# Side-chain replacements in a minibinder against RadC

Target, the DNA repair protein RadC from Gammaproteobacteria (possibly a single domain of it): MDAPERLMPREKMLKSGIGSLTDVELLALFLRTGVPGKDVMALAHETLQRSGSLYGLLSADFAQFRGTGIGIAKYAQLKGIAELARRYYKARNDEGKRVVEPGNDA

Starting design, a 71-residue minibinder: SNERMQILIPRLIRKVERAVILIIELEENKNDPEKRERLKREATEAFAEYDEVGDQLDEVEAEEEREEAAQ

Predicted starting complex, target first:
Amino acid sequence: MDAPERLMPREKMLKSGIGSLTDVELLALFLRTGVPGKDVMALAHETLQRSGSLYGLLSADFAQFRGTGIGIAKYAQLKGIAELARRYYKARNDEGKRVVEPGNDA
Amino acid sequence: SNERMQILIPRLIRKVERAVILIIELEENKNDPEKRERLKREATEAFAEYDEVGDQLDEVEAEEEREEAAQ
């Protein structure tokens, strides 16, 4: 029984697109590493399950992550990622997406 | 200390922003094999840079924890 853990979220994203990732896989993509005794997928799963949702996770206070392997650096990047996602969707809707025509230019 | 984190955190955010933009461009260019290959290479590089900055942040945090434990 082999461990097919070589299928990391980045490889899945590159092969099948970002939309193919589960919330756990997406979180693992940004966490980068696990902690001793717990790989990044397990860390992402437990962190998401404890928070109840991506919204709950990104809204949590740092104190709620004590003992989970999420230190101040990972916490800060999670908060930054939430802001980047908001800004990206706004930019796509307001400027970049509006100027993109249906693909019929020759 | 905190100065190193204040430098590294914005850098980390910029690295992940680049990676996310490249991922979205991959989704928008499924029918252009040559551009897709370039975008995959660029996304892989962007994530490697994200990892490098993230590892630096983790090291700064670990150093601060060791210093506090030694006091």

The site on RadC comprised a largely hydrophobic surface (Met13, Leu14, Ile18, Leu29, Phe30), a helix running from Ile72 to Tyr88, and the positive charges of Arg10, Arg32 and Lys74. Two binder helices lay across it. All structures and binding effects described here were computed, not measured.

Each round applied the binder replacements in its heading to the working design, the best up to that point. Contacts are described from the binder's side, so the residues touched are always the target's.

## Round 1: isoleucine 24 to tyrosine, glycine 54 to glutamine, leucine 57 to valine

Ile24 had rested on Tyr88 and Leu57 on Ala73, while the Gly54 backbone hydrogen-bonded to Arg32. Predicted binding was reduced. Tyr24 still met Tyr88, but Gln54 touched Arg32 without the hydrogen bond, Val57 only grazed Ala73, and first-helix contacts shifted. No single cause could be separated out.

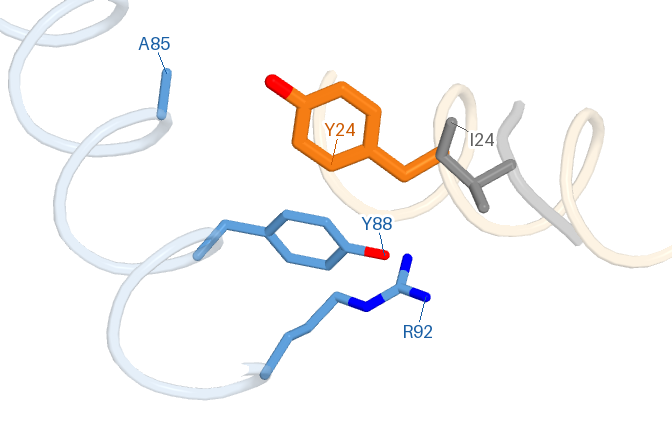
Isoleucine 24 to tyrosine near Ala85, Tyr88 and Arg92, with the old side chain gray, the new one orange and target residues blue. Only one of the repeated predictions is pictured each time, with dashes for its possible hydrogen bonds; the description keeps to bonds found in a majority of the models.

## Round 2: isoleucine 13 to valine, isoleucine 24 to lysine, leucine 57 to phenylalanine

The original side chains contacted Gly80, Tyr88 and Ala73, respectively. The modelled interface deteriorated. Val13 kept Gly80 and Phe57 added Ala76, but Lys24 found no stable partner, and the binder's Val20 left Phe30. Lost hydrophobic contact may have outweighed the gains.

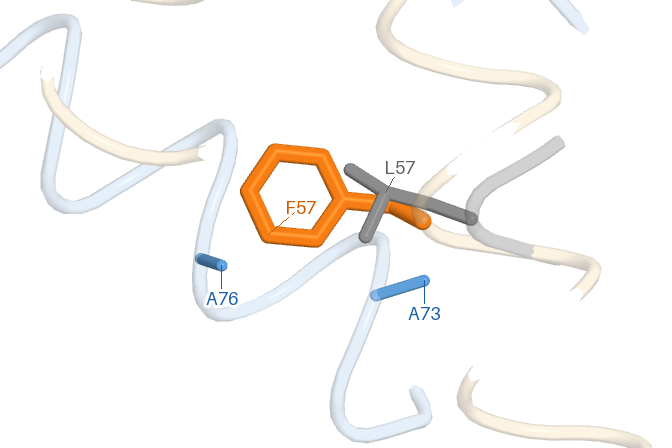
Leucine 57 to phenylalanine beside target Ala73 and Ala76.

## Round 3: isoleucine 21 to methionine, isoleucine 24 to valine, aspartate 51 to glutamate

Ile21 had no lasting contact, Ile24 touched Tyr88, and Asp51 formed a salt bridge with Arg10. Predicted affinity was lower. Both interactions survived and Glu51 also reached Arg32, though the binder's Val16 lost Phe30. These small differences did not clearly explain the result.

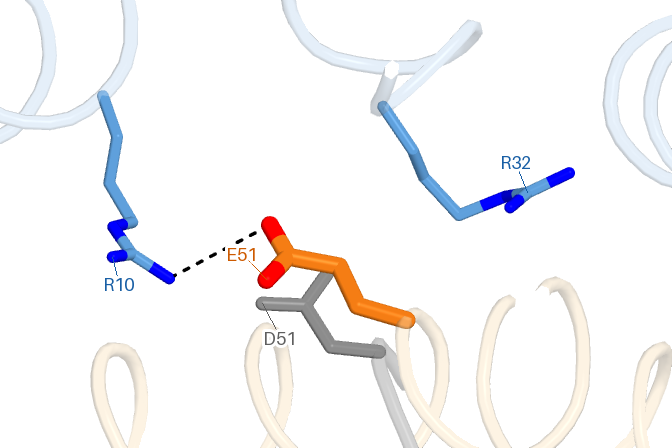
Aspartate 51 to glutamate with target Arg10 and Arg32.

## Round 4: phenylalanine 47 to tyrosine

Phe47, on the second helix, lay against Arg10, Met13 and Leu29. The replacement was predicted to impair binding. Tyr47 kept all three partners, so contacts did not account for the loss. Its hydroxyl may have been costly to bury among mostly nonpolar atoms.

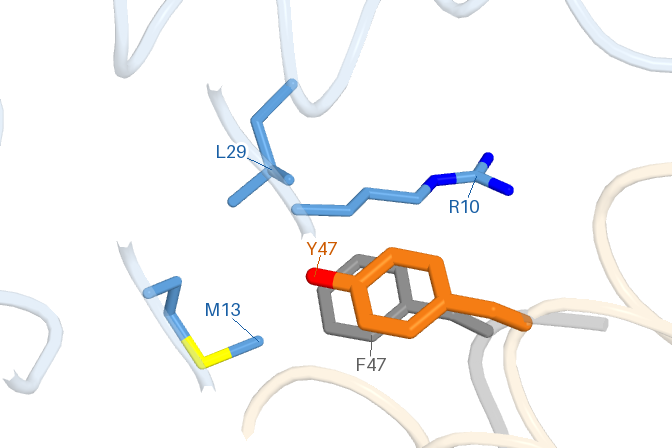
Phenylalanine 47 to tyrosine among target Arg10, Met13 and Leu29.

## Round 5: valine 20 to phenylalanine, aspartate 51 to lysine, aspartate 55 to glutamate

Val20 sat on Phe30, and the aspartates paired with Arg10 and Arg32, respectively. Predicted binding was reduced. Phe20 lay on Ala85 and Tyr88 instead, and both salt bridges disappeared. The ring may have been too bulky to sit by Phe30, and Lys51 probably suffered from facing arginines.

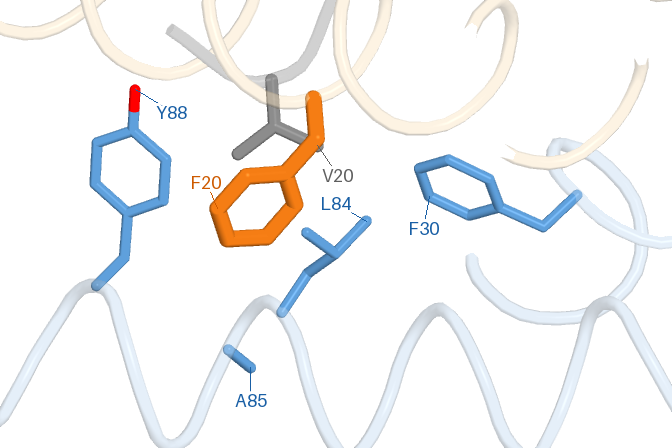
Valine 20 to phenylalanine with target Phe30, Leu84, Ala85 and Tyr88.

## Round 6: valine 20 to leucine, aspartate 58 to serine, glutamate 61 to lysine

Val20 touched Phe30 and Asp58 paired with Arg32. Glu61 lay against Gly71 and Ile72, hydrogen-bonding to the backbone of Ile72 and Ala73. Predicted affinity was far lower, and the binder could not be placed reliably. Removing two acids beside a positive region was a plausible cause, although Leu20 could have contributed.

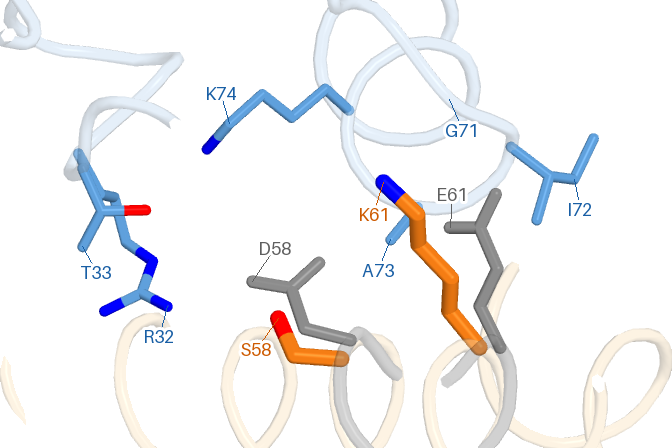
Glutamate 61 to lysine and aspartate 58 to serine near target Arg32, Thr33 and Gly71 through Lys74.

## Round 7: isoleucine 23 to tryptophan, phenylalanine 47 to isoleucine

Ile23 contacted Met13 and Ile18, and Phe47 contacted Arg10, Met13 and Leu29. The modelled interface deteriorated sharply, leaving no trustworthy binding arrangement. Enlarging one side chain while shrinking the other may have spoiled their shared fit around the target's Met13.

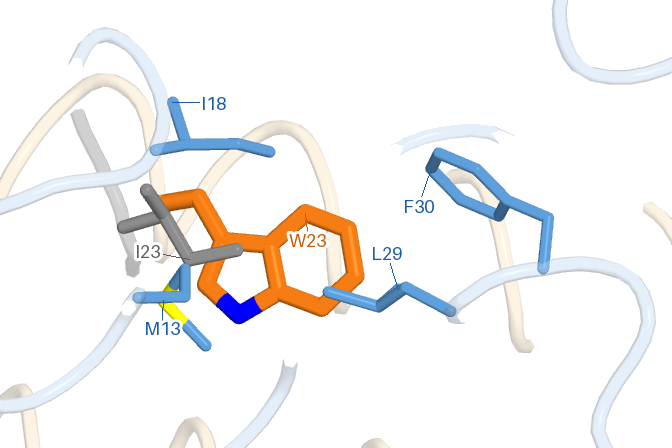
Isoleucine 23 to tryptophan near target Met13, Ile18, Leu29 and Phe30.

## Round 8: phenylalanine 47 to valine

The Phe47 ring spanned Arg10, Met13 and Leu29. Valine was predicted to impair binding. It retained only Arg10, apparently being too short for the two hydrophobic partners. With the tyrosine result, this suggested a need for a side chain both large and nonpolar.

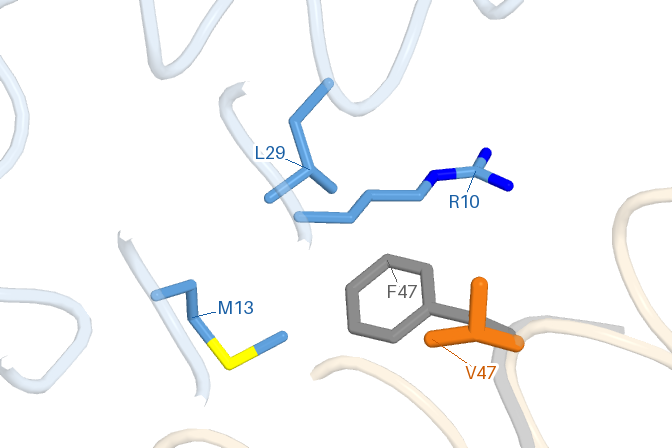
Phenylalanine 47 to valine with target Arg10, Met13 and Leu29.

## Round 9: valine 16 to phenylalanine, isoleucine 24 to tyrosine, aspartate 51 to glutamate

Val16 touched Phe30, Ile24 touched Tyr88, and Asp51 paired with Arg10. Predicted binding was greatly reduced, and no dependable complex emerged. Because Tyr24 and Glu51 had each appeared in milder losses, crowding by Phe16 was the leading suspect, though it was not tested alone.

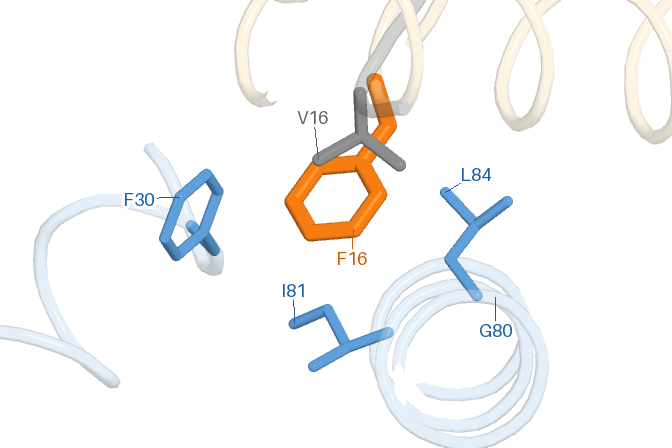
Valine 16 to phenylalanine near target Phe30, Gly80, Ile81 and Leu84.

## Round 10: valine 16 to glutamine

The only partner of Val16 was Phe30. Predicted binding was improved, and this variant became the working design. Gln16 touched Phe30, Gln77, Gly80 and Leu84 and hydrogen-bonded to the Gln77 backbone. A slender, flexible chain with a polar tip seemed to suit this space, even though the binder's Ile9 and Ile13 each lost a contact.

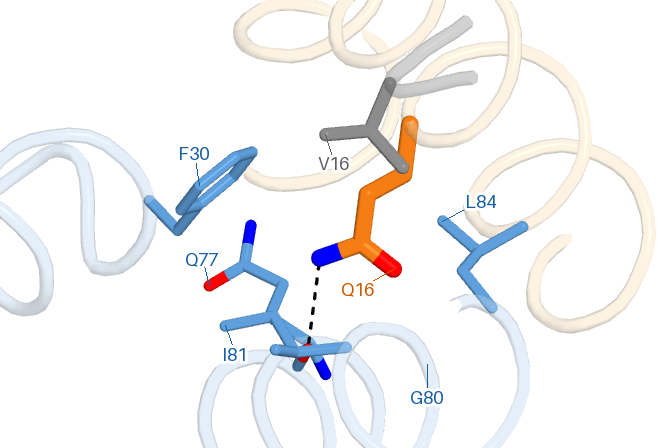
Valine 16 to glutamine with target Phe30, Gln77, Gly80, Ile81 and Leu84.

## Round 11: threonine 44 to isoleucine, tyrosine 50 to tryptophan

Thr44 only brushed Leu14. Tyr50 contacted Phe30, Arg32 and Gln77, with hydrogen bonds to Gln77 and the Phe30 backbone. The modelled interface improved, and both replacements were carried forward. Ile44 settled on Leu14, while Trp50 kept all three partners and the bond to Gln77. Added nonpolar surface may have helped, but the credit could not be divided.

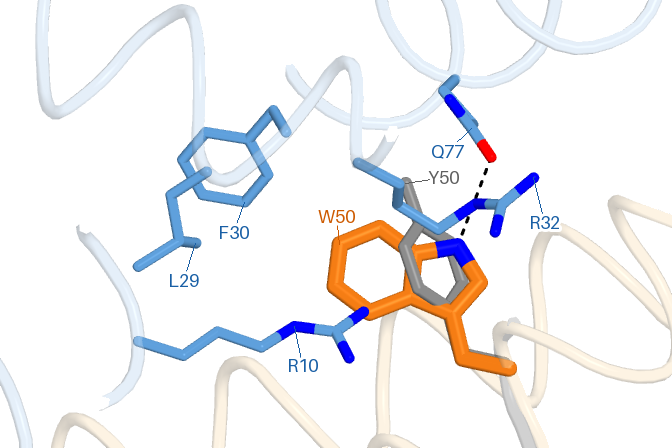
Tyrosine 50 to tryptophan with target Arg10, Leu29, Phe30, Arg32 and Gln77.

## Round 12: valine 20 to alanine, leucine 57 to alanine, aspartate 58 to glutamate

Val20 now touched Phe30 and Leu84, Leu57 rested on Ala73, and Asp58 made only marginal contact with Arg32 and Ala73. Predicted affinity was higher, and all three replacements entered the working design. Glu58 formed salt bridges with Arg32 and Lys74 and a hydrogen bond to Thr33. Ala20 kept Phe30, while Ala57 scarcely reached Ala73. The longer acid offered the likeliest explanation, although the alanines may also have eased the fit.

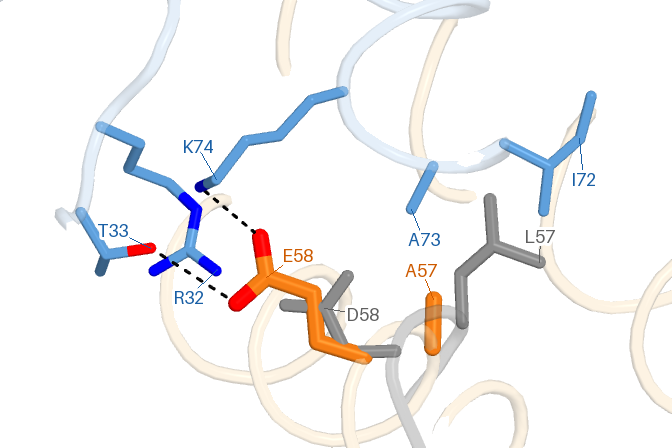
Aspartate 58 to glutamate and leucine 57 to alanine with target Arg32, Thr33, Ile72, Ala73 and Lys74.

## Round 13: glutamate 28 to tyrosine, phenylalanine 47 to glutamine

Glu28 hydrogen-bonded to Tyr88, and Phe47 lay on Arg10 and Met13. The pair was predicted to impair binding. Tyr28 had no persistent partner, Gln47 kept only Arg10, and neighboring binder residues lost Met13 and Leu29. Either the missing hydrogen bond or the thinner hydrophobic packing could have been responsible.

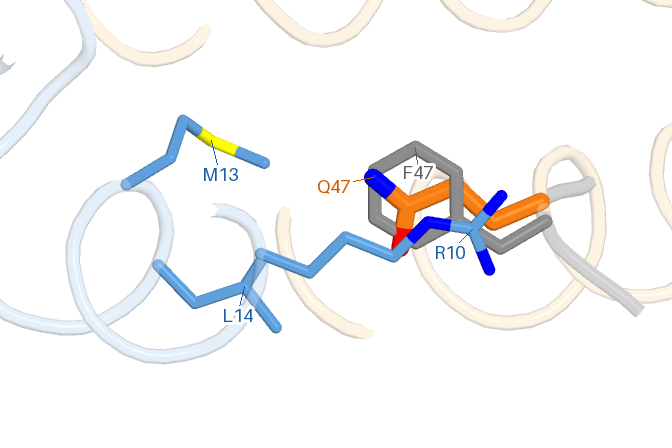
Phenylalanine 47 to glutamine near target Arg10, Met13 and Leu14.

## Round 14: isoleucine 23 to asparagine, aspartate 51 to valine

Ile23 covered Met13, Ile18 and Leu29, while Asp51 bridged Arg10 and Arg32. Predicted binding was severely reduced. Asn23 retained only Ile18, and Val51 lost both salt bridges. Each probably mismatched its surroundings, one placing a polar group on a hydrophobic patch and the other leaving two arginines without its charge.

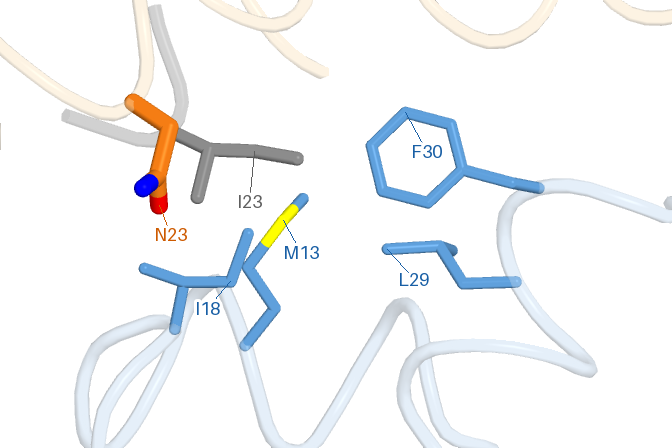
Isoleucine 23 to asparagine with target Met13, Ile18, Leu29 and Phe30.

## Round 15: isoleucine 13 to leucine

Ile13 contacted Ala76 and Gln77. Predicted binding was essentially unchanged, and isoleucine was retained. Leu13 touched only Ala76, and two contacts elsewhere lapsed, suggesting that the exact shape of this hydrophobic side chain mattered little.

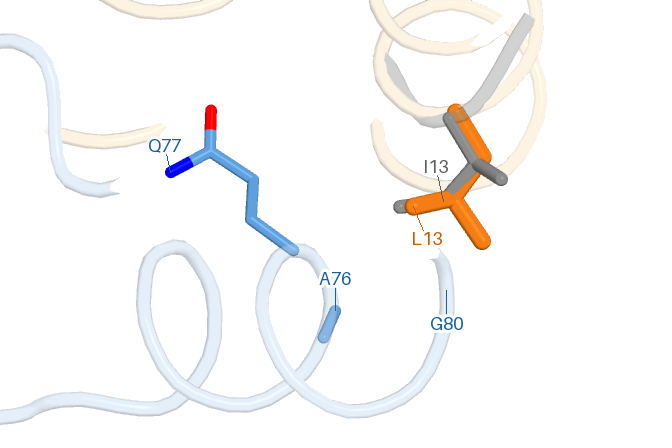
Isoleucine 13 to leucine with target Ala76, Gln77 and Gly80.

## Round 16: isoleucine 44 to lysine

Ile44 lay against Leu14. Predicted affinity stayed about the same, so the working design stood. Lys44 also contacted Leu14, presumably through the hydrocarbon part of its side chain.

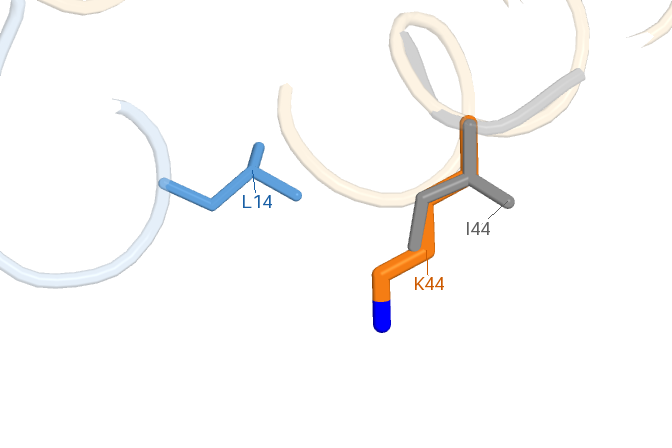
Isoleucine 44 to lysine beside target Leu14.

## Final design

The best design was that of round 12, carrying Gln16, Ala20, Ile44, Trp50, Ala57 and Glu58. Its interface was modelled with confidence, and its predicted affinity was far higher than at the start.

Final sequence: SNERMQILIPRLIRKQERAAILIIELEENKNDPEKRERLKREAIEAFAEWDEVGDQAEEVEAEEEREEAAQ

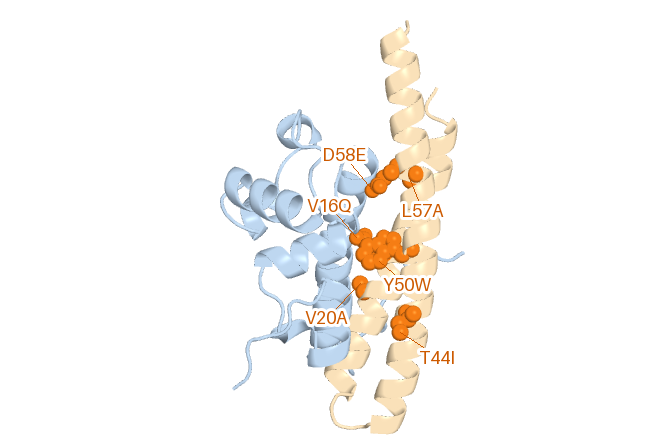
The final complex, with the target pale blue, the binder pale orange and side chains differing from the start as orange spheres.

## What the predictions favored against RadC

On the hydrophobic surface, the predictions favored binder Ile23 and Phe47 around the target's Met13, with Trp50 over Leu29, Phe30 and Arg32. Every variant that altered Phe47 fared worse. Near the target's Phe30, they favored a slender glutamine at binder position 16, bonding to the Gln77 backbone, and a small residue at 20. Binder position 13 tolerated leucine, and 44 tolerated lysine.

The polar part of the site favored acids: binder Asp51, Asp55 and Glu58 facing Arg10, Arg32 and Lys74, and Glu61 at the backbone of Ile72 and Ala73. The binder's Gly54 added a backbone bond to Arg32, while Ile24 and Glu28 held Tyr88.

The predictions argued against removing or reversing those negative charges, placing aromatic rings at binder positions 16, 20 or 23, and putting polar side chains at 23 or 47. Much of that evidence came from combined replacements, so it was firmest for the individually tested position 47.